# Antibody Fv mutations against a bacterial AbrB/MazE/SpoVT family protein

Target, an AbrB/MazE/SpoVT family DNA-binding domain-containing protein: MAQSTKNIETLIADGGDINIGALPPHECAATAADGSNCLAMLVRRDGETFNALLKRLDKAIGMAWSDDLFIDEVNDGESDLL

Starting Fv, with heavy chain (HC) and light chain (LC) each numbered sequentially: VH: EVQLVESGGGLVQPGGSLRLSCAASGLILSNNDMRWVRQAPGKGLEWVSLIMFNGKTFYADSVKGRFIISRHNSKNILYLQMNSLRAEDTAVYFCARAGSGYGLAVWGQGTAVTVSA VL: DIQLTQSPSFLSASVGDRVTITCRASQGIGRGLAWYQQKPGRAPKLLIYAASRLQSGVPSRFSGSGSGTVFTLTISSLQPEDFATYYCQQYRKIPWTFGQGTKLEIK

A model of the two together, with the target as the first chain:
Amino acid sequence: MAQSTKNIETLIADGGDINIGALPPHECAATAADGSNCLAMLVRRDGETFNALLKRLDKAIGMAWSDDLFIDEVNDGESDLL
Amino acid sequence: EVQLVESGGGLVQPGGSLRLSCAASGLILSNNDMRWVRQAPGKGLEWVSLIMFNGKTFYADSVKGRFIISRHNSKNILYLQMNSLRAEDTAVYFCARAGSGYGLAVWGQGTAVTVSA
Amino acid sequence: DIQLTQSPSFLSASVGDRVTITCRASQGIGRGLAWYQQKPGRAPKLLIYAASRLQSGVPSRFSGSGSGTVFTLTISSLQPEDFATYYCQQYRKIPWTFGQGTKLEIK
């Protein structure tokens, strides 16, 4: 668990945040922001556990930092990269 | 297709106020980080303000305390309330949204603001 | 604040030429840099994001490179429609800042 949330932990330590909850029209989305940019916006998939969603969010934050890739399932639909 | 259309620009005296609007279609404003960028006549581009999807707001130092970014979610309109206007606020104002990699991929056409006695 | 300095500020070139514009950042910004084209009376148009990624719909003669503090925009074979002002922009740290611009004129 700790290594699968390492990017989330780093983000929060640096003053960023995550949010998981309703984001209309979606019943559940996971978002991350570093205080100046949105880093990821994921839509919880049918049957996806909370921990699986957190793991996807952690990976998406990493991709934003290392690859400058913004994964936005809220606006762009389900991503094949995660 | 995403489109942004600014309005509300005009001529105003120093110390006056003006509210700019940016009407969006093809996206939900409250799910996006939205930005105002301005360009003074014959000059370069200057970032002015950001409202994040989560409601956090940020301002350039040159406008902090005078400008207020906001949005009306059900109307899908972004606003920039400009108070205590100065001559150096004279510019074309654009609203913009980032695409992949945070480059500003979608811009409105701009609305002109002239602050002159 | 992160200052971006473009060189040259003004460039005159002929159709078919290879053109290179440089953007230098006052501190490291990784690959958090975009390039824009702007024609008079128009909004800027995104060309390159993440230093080197080509925006959809942009001709392949445009390319970007660099990381850290030094970045380049290259037009491999200049066309008449490329007459414009070009701006770099960093998006790693607020306030987001733009370069002063490079005006490209076609001889």
């Amino acid at each position: 668990m700790a290594q699968s949330t390492k990017n989330i932990e780093t983000l929060i330590a640096d003053g960023g945040d995550i949010n998981i909850g309703a984001l209309p029209p979606h019943e559940c989305a996971a978002t991350a922001a570093d205080g100046s940019n949105c880093l990821a916006m994921l839509v919880r998939r049918d049957g996806e556990t909370f921990n699986a969603l957190l793991k996807r969010l952690d990976k998406a934050i990493g991709m934003a930092w290392s690859d400058d890739l913004f994964i936005d399932e809220v606006n762009d639909g389900e991503s094949d990269l995660l | 297709e995403v489109q942004l259309v600014e309005s509300g620009g005009g001529l105003v005296q120093p110390g006056g106020s003006l509210r700019l609007s940016c009407a969006a279609s093809g996206l939900i404003l409250s799910n996006n980080d939205m930005r105002w960028v301005r360009q003074a006549p014959g000059k370069g581009l200057e970032w002015v303000s950001l409202i994040m999807f989560n409601g956090k707001t940020f301002y350039a130092d040159s406008v902090k305390g005078r400008f207020i970014i906001s949005r009306h979610n059900s109307k899908n309109i972004l606003y920039l309330q400009m108070n205590s206007l100065r001559a150096e606020d004279t510019a074309v104002y654009f609203c913009a949204r980032a695409g992949s990699g945070y480059g500003l991929a979608v811009w409105g056409q701009g609305t002109a603001v002239t602050v002159s006695a | 604040d992160i200052q971006l300095t473009q060189s040259p500020s003004f460039l005159s070139a002929s159709v078919g030429d290879r053109v290179t514009i440089t953007c230098r950042a006052s501190q490291g910004i990784g690959r958090g840099l975009a390039w824009y084209q702007q024609k008079p009376g128009r909004a800027p148009k995104l060309l390159i994001y993440a230093a080197s990624r080509l925006q959809s719909g942009v001709p392949s003669r445009f390319s970007g490179s660099g990381s850290g503090t030094v970045f380049t925009l290259t037009i491999s074979s200049l066309q008449p429609e490329d007459f414009a002002t070009y701006y770099c922009q960093q998006y790693r740290k607020i306030p987001w800042t733009f370069g002063q611009g490079t005006k490209l004129e076609i001889k």

All structures and binding effects described here are computed predictions, not laboratory measurements.

## The HC loops and the target around Cys38

The first candidate, HC Asn31 to Lys with HC Tyr102 to Leu, is expected to be a weaker binder. Originally, Asn31 in CDR-H1 lies against target Leu23 and Val74 and hydrogen-bonds to the Pro24 backbone, while Tyr102 in CDR-H3 meets target Asn37, Cys38 and Phe70. The mutant cannot be placed reliably, so its contacts are unknown.

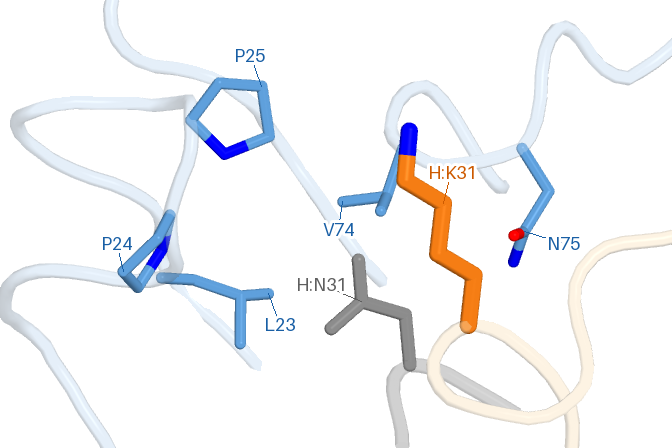
HC Asn31 to Lys near target Leu23, Pro24 and Val74, with the old side chain gray, the new one orange and target residues blue. Throughout, dashed lines are the polar contacts of just the one model drawn; a bond that most other predictions lack is treated as absent in the text.

HC Phe53 to Tyr with HC Gly101 to Asn gives a predicted gain. In CDR-H2, Tyr53 keeps a ring against target Thr31, Cys38 and Met41 and adds a hydrogen bond to Thr31, a plausible benefit of its hydroxyl. Asn101 in CDR-H3 has no consistent partner, and contacts also change elsewhere, so neither mutation can take sole credit. Both enter the parent sequence, the best design so far.

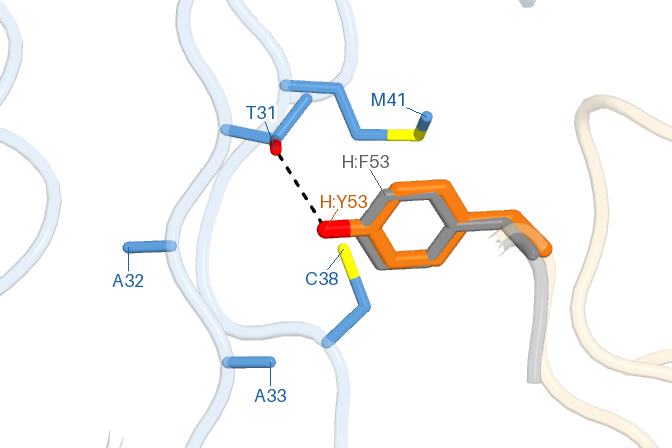
HC Phe53 to Tyr beside target Thr31, Cys38 and Met41.

HC Asp33 to Arg with LC Tyr91 to Phe is computed to be strongly unfavorable. Asp33 in CDR-H1 grazes target Asn37 and Cys38, and the backbone of LC Tyr91 in CDR-L3 hydrogen-bonds to target Asn37. No dependable complex emerges for the mutant; a long, positive arginine may fit poorly in place of a short acid.

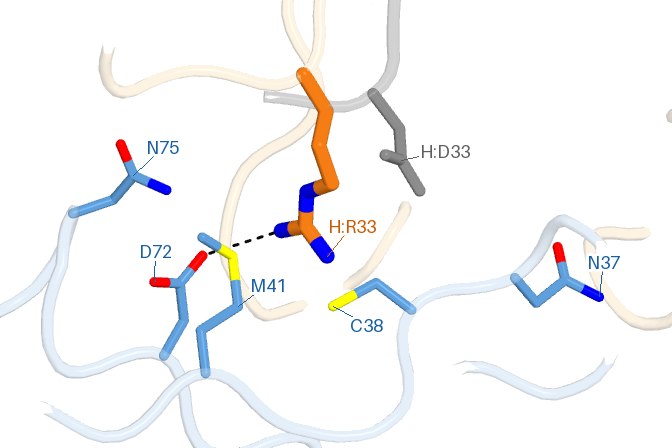
HC Asp33 to Arg near target Asn37 and Cys38.

Pairing HC Met52 to Gln with LC Tyr91 to Lys is superior by the score, and both are kept. Met52 in CDR-H2 rests against target Ser36 and Asn37, whereas Gln52 only skims that loop. LC Lys91 preserves the backbone bond to target Asn37, and HC Arg97 regains a salt bridge to target Asp72. Polar side chains may suit this polar loop, though the two effects cannot be separated.

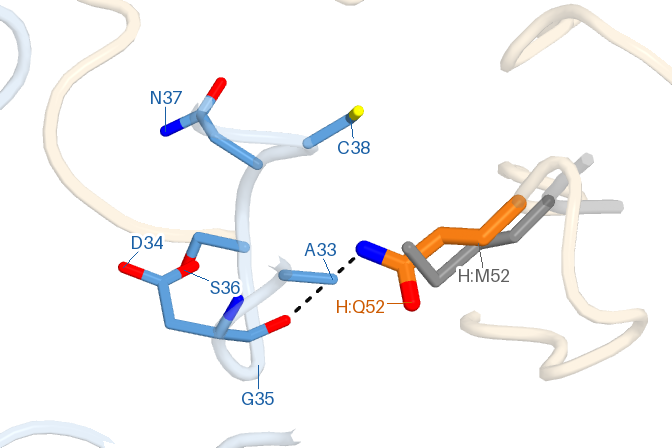
HC Met52 to Gln beside target Asp34, Ser36 and Asn37.

## CDR-H2 and the target strands

HC Tyr53 to His, alone, brings a predicted loss. Histidine retains the hydrogen bond to target Thr31 and the contacts with Thr31, Cys38 and Met41, so these do not explain the result. The larger tyrosine ring may cover this patch better.

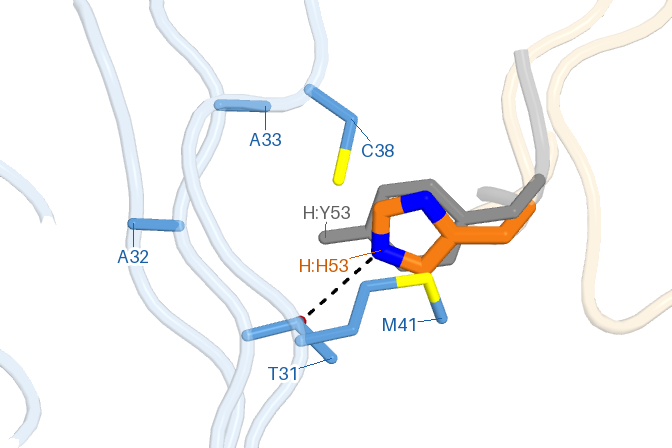
HC Tyr53 to His beside target Thr31, Cys38 and Met41.

The candidate with HC Leu50 to Trp and HC Tyr53 to Asn is expected to be a much weaker binder. Leu50 in CDR-H2 has only glancing contact with target Ser36, and Asn53 gives up the ring that covers target Thr31 and Met41. The mutant's placement is uncertain; added bulk, the missing ring or both could be responsible.

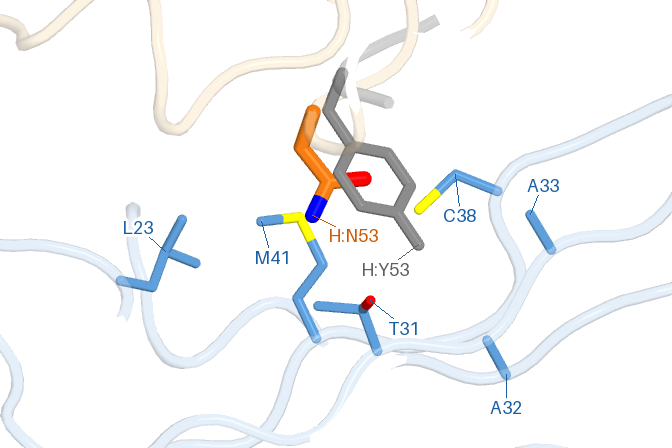
HC Tyr53 to Asn near target Thr31, Cys38 and Met41.

## The LC loops, CDR-H3 and target Trp65 to Phe70

LC Gly30 to Lys is computed to be neutral and is not kept. Glycine at this CDR-L1 position has no regular partner, while lysine hydrogen-bonds to the backbone of target Trp65. Restraining a flexible side chain may offset that bond.

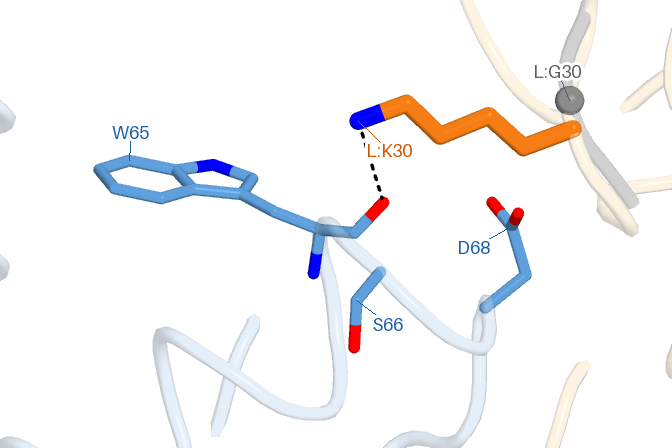
LC Gly30 to Lys near target Trp65, Ser66 and Asp68.

HC Ser100 to Arg with HC Asn101 to Ile produces a large predicted loss. Ser100 in CDR-H3 only brushes the target, whereas Arg100 forms a salt bridge with target Asp80. Ile101 keeps the contact Asn101 now has with target Phe70 and adds Asn37, Cys38 and Leu39. However, the antibody shifts and HC Asp33 loses its bond to the target Cys38 backbone, suggesting that the new contacts disturb the wider fit.

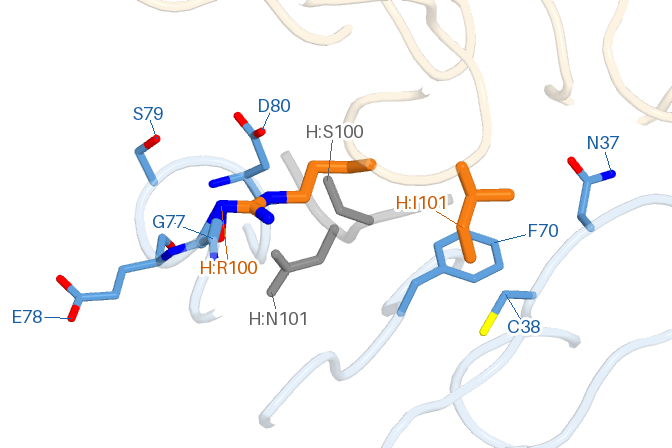
HC Ser100 to Arg and Asn101 to Ile near target Cys38, Phe70 and Asp80.

HC Asn101 to Gly with LC Arg53 to Lys is far inferior by the score. Glycine has only faint contact with target Phe70, against which asparagine rests. In CDR-L2, lysine preserves the charge but loses arginine's contact with target Leu69, so shape may matter there.

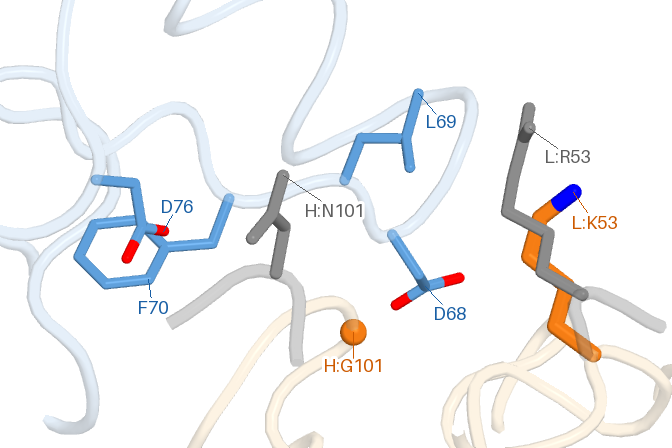
HC Asn101 to Gly and LC Arg53 to Lys near target Leu69 and Phe70.

Together, HC Phe58 to Tyr, LC Gly30 to Lys and LC Arg31 to Lys are computed to be favorable, and all join the parent sequence. Tyr58 in CDR-H2 lies over target Gly35 as phenylalanine does, and LC Lys30 makes only slight contact. LC Lys31 in CDR-L1 settles against target Asp68 and bonds to it through its own backbone, where arginine merely grazes. That closer fit may help, but no candidate isolates it.

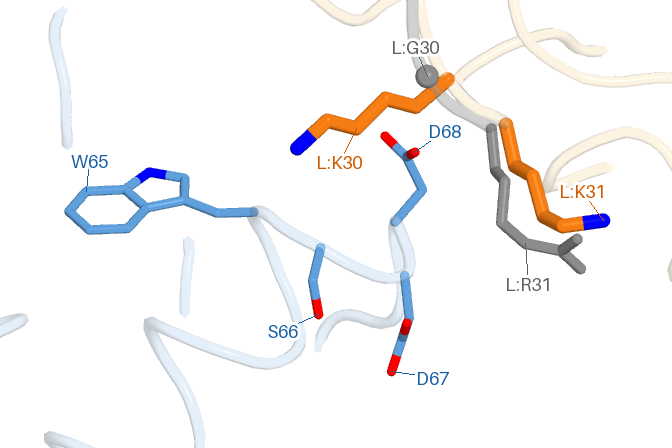
LC Arg31 to Lys and Gly30 to Lys beside target Trp65 through Asp68.

## The rim and center of the HC surface

HC Asn31 to Trp, HC Asn54 to Tyr and LC Arg53 to Ile give a large predicted loss. Trp31 keeps the old contacts and adds target Pro25, while Tyr54 in CDR-H2 turns a marginal contact with target Asp17 into a hydrogen bond. LC Ile53, however, loses target Leu69. The antibody also moves, breaking the bonds from HC Asp33 and Gln52 to the target backbone, which may outweigh the additions.

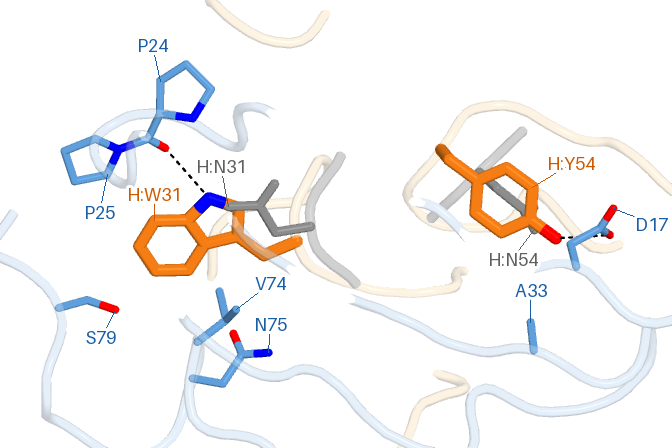
HC Asn31 to Trp and Asn54 to Tyr near target Asp17, Pro25 and Val74.

With HC Tyr53 to Leu and HC Ser100 to Phe, the Fv is expected to be a far weaker binder. Leucine cannot supply tyrosine's hydrogen bond to target Thr31. Phenylalanine replaces a small serine that now bonds to target Asn37 and adjoins Phe70. Crowding is possible, but the modelled complex is too uncertain to tell.

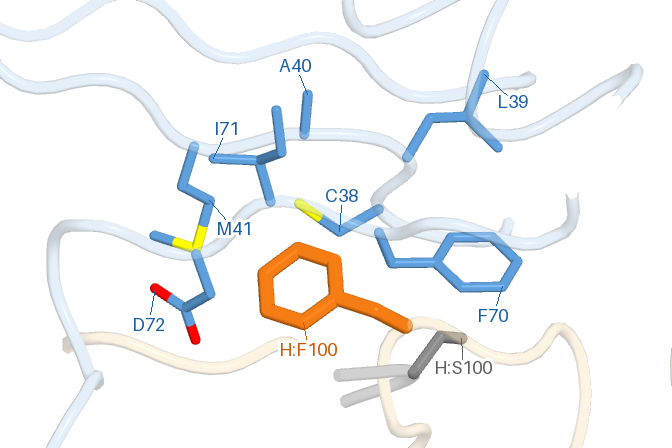
HC Ser100 to Phe near target Cys38, Phe70 and Asp72.

HC Ile28 to Leu leaves predicted binding about unchanged, and the parent sequence stays. Isoleucine in CDR-H1 skims target Pro24 and Pro25, and leucine skims only Pro24, consistent with a peripheral position.

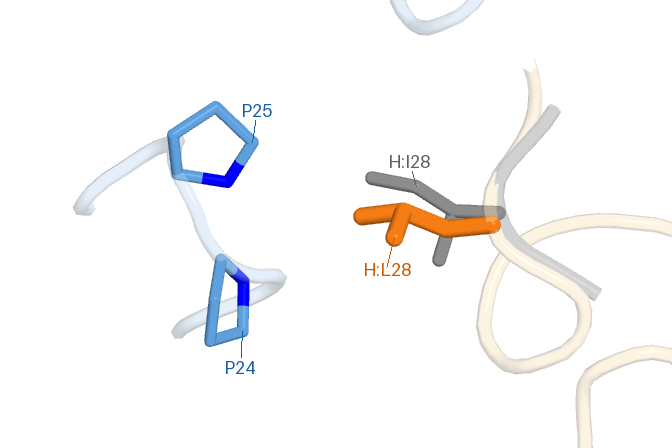
HC Ile28 to Leu beside target Pro24 and Pro25.

HC Tyr53 to Gln with HC Ser100 to Asp is computed to be highly unfavorable. Glutamine removes the ring from the target Thr31 and Met41 patch, and aspartate may be repelled by nearby target Asp72 and Asp76. Without a trustworthy complex, both explanations remain inferences.

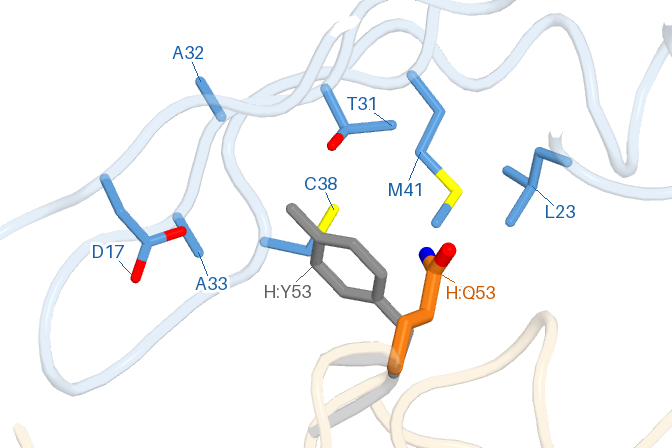
HC Tyr53 to Gln, laid onto the parent's pose, near target Thr31, Cys38 and Met41.

HC Ile28 to Thr with HC Gln52 to Ala is markedly inferior by the score. Ile28 has little contact to lose, whereas Gln52 hydrogen-bonds to the target Asp34 backbone, which an alanine side chain cannot do. That may matter, although the mutations are not separated and the mutant's orientation is unresolved.

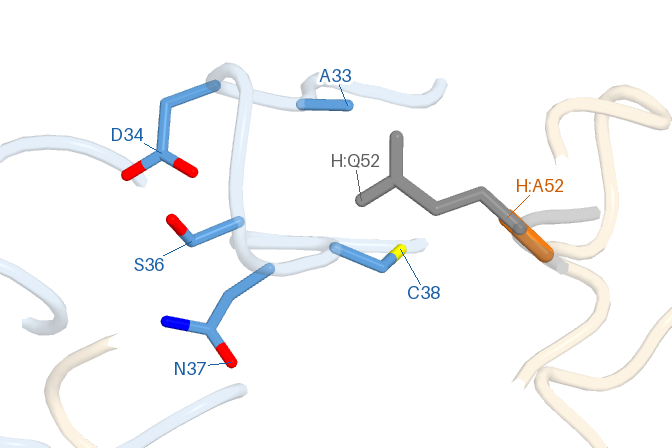
HC Gln52 to Ala near target Asp34, Ser36 and Asn37.

HC Ser100 to Gly is expected to make a stronger binder and is kept. Glycine gives up the bond to target Asn37 and only brushes Phe70. Meanwhile, HC Arg97 gains a salt bridge to target Asp76, HC Tyr102 meets that same residue, and the LC Arg92 backbone bonds to target Asn37. Removing the side chain probably gives the loop room or flexibility to settle.

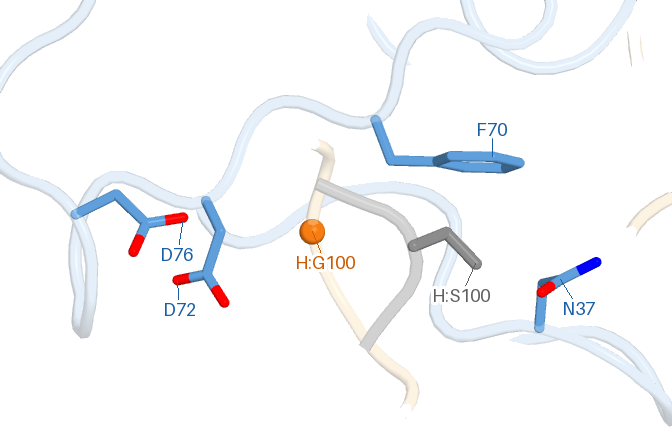
HC Ser100 to Gly near target Asn37, Phe70, Asp72 and Asp76.

## The whole interface

This candidate is the best overall and is expected to be a much stronger binder than the starting Fv. It carries HC Gln52, Tyr53, Tyr58, Gly100 and Asn101, with LC Lys30, Lys31 and Lys91.

Final sequence: VH: EVQLVESGGGLVQPGGSLRLSCAASGLILSNNDMRWVRQAPGKGLEWVSLIQYNGKTYYADSVKGRFIISRHNSKNILYLQMNSLRAEDTAVYFCARAGGNYGLAVWGQGTAVTVSA VL: DIQLTQSPSFLSASVGDRVTITCRASQGIKKGLAWYQQKPGRAPKLLIYAASRLQSGVPSRFSGSGSGTVFTLTISSLQPEDFATYYCQQKRKIPWTFGQGTKLEIK

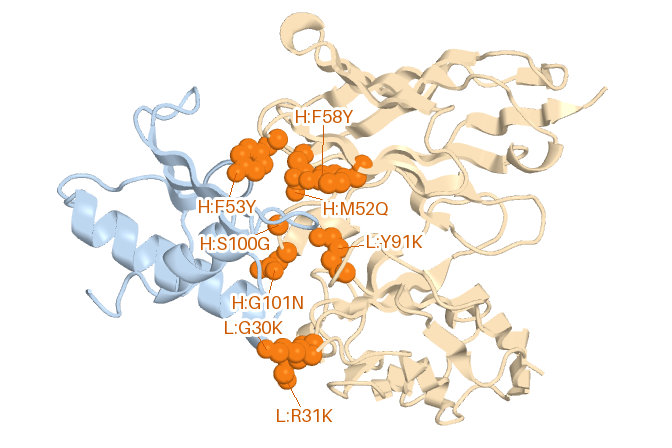
The final complex, with the target pale blue, the binder pale orange and side chains that differ from the start as orange spheres.

The predictions favor tyrosine at HC 53, covering target Thr31, Ala33, Cys38 and Met41, and glycine at HC 100. Single mutations support both choices.

Other preferences rest on combined mutations or modelled contacts. Polar side chains at HC Asn31, Asp33, Gln52 and Asn101 suit the target's exposed backbone. Positive residues meet its acids: HC Lys56 at target Asp17, HC Arg97 at target Asp72 and Asp76, and LC Arg92 at target Asp68. LC Tyr49, Ala50 and Arg53 surround target Leu69, while LC Lys91 and Ile94 hold target Asn37 and Ser36.

The predictions argue against smaller or nonaromatic residues at HC 53 and, from paired mutations only, against bulky or charged ones at HC 100. They also disfavor combinations of larger side chains that add local contacts while displacing the antibody from its hydrogen bonds to the target backbone.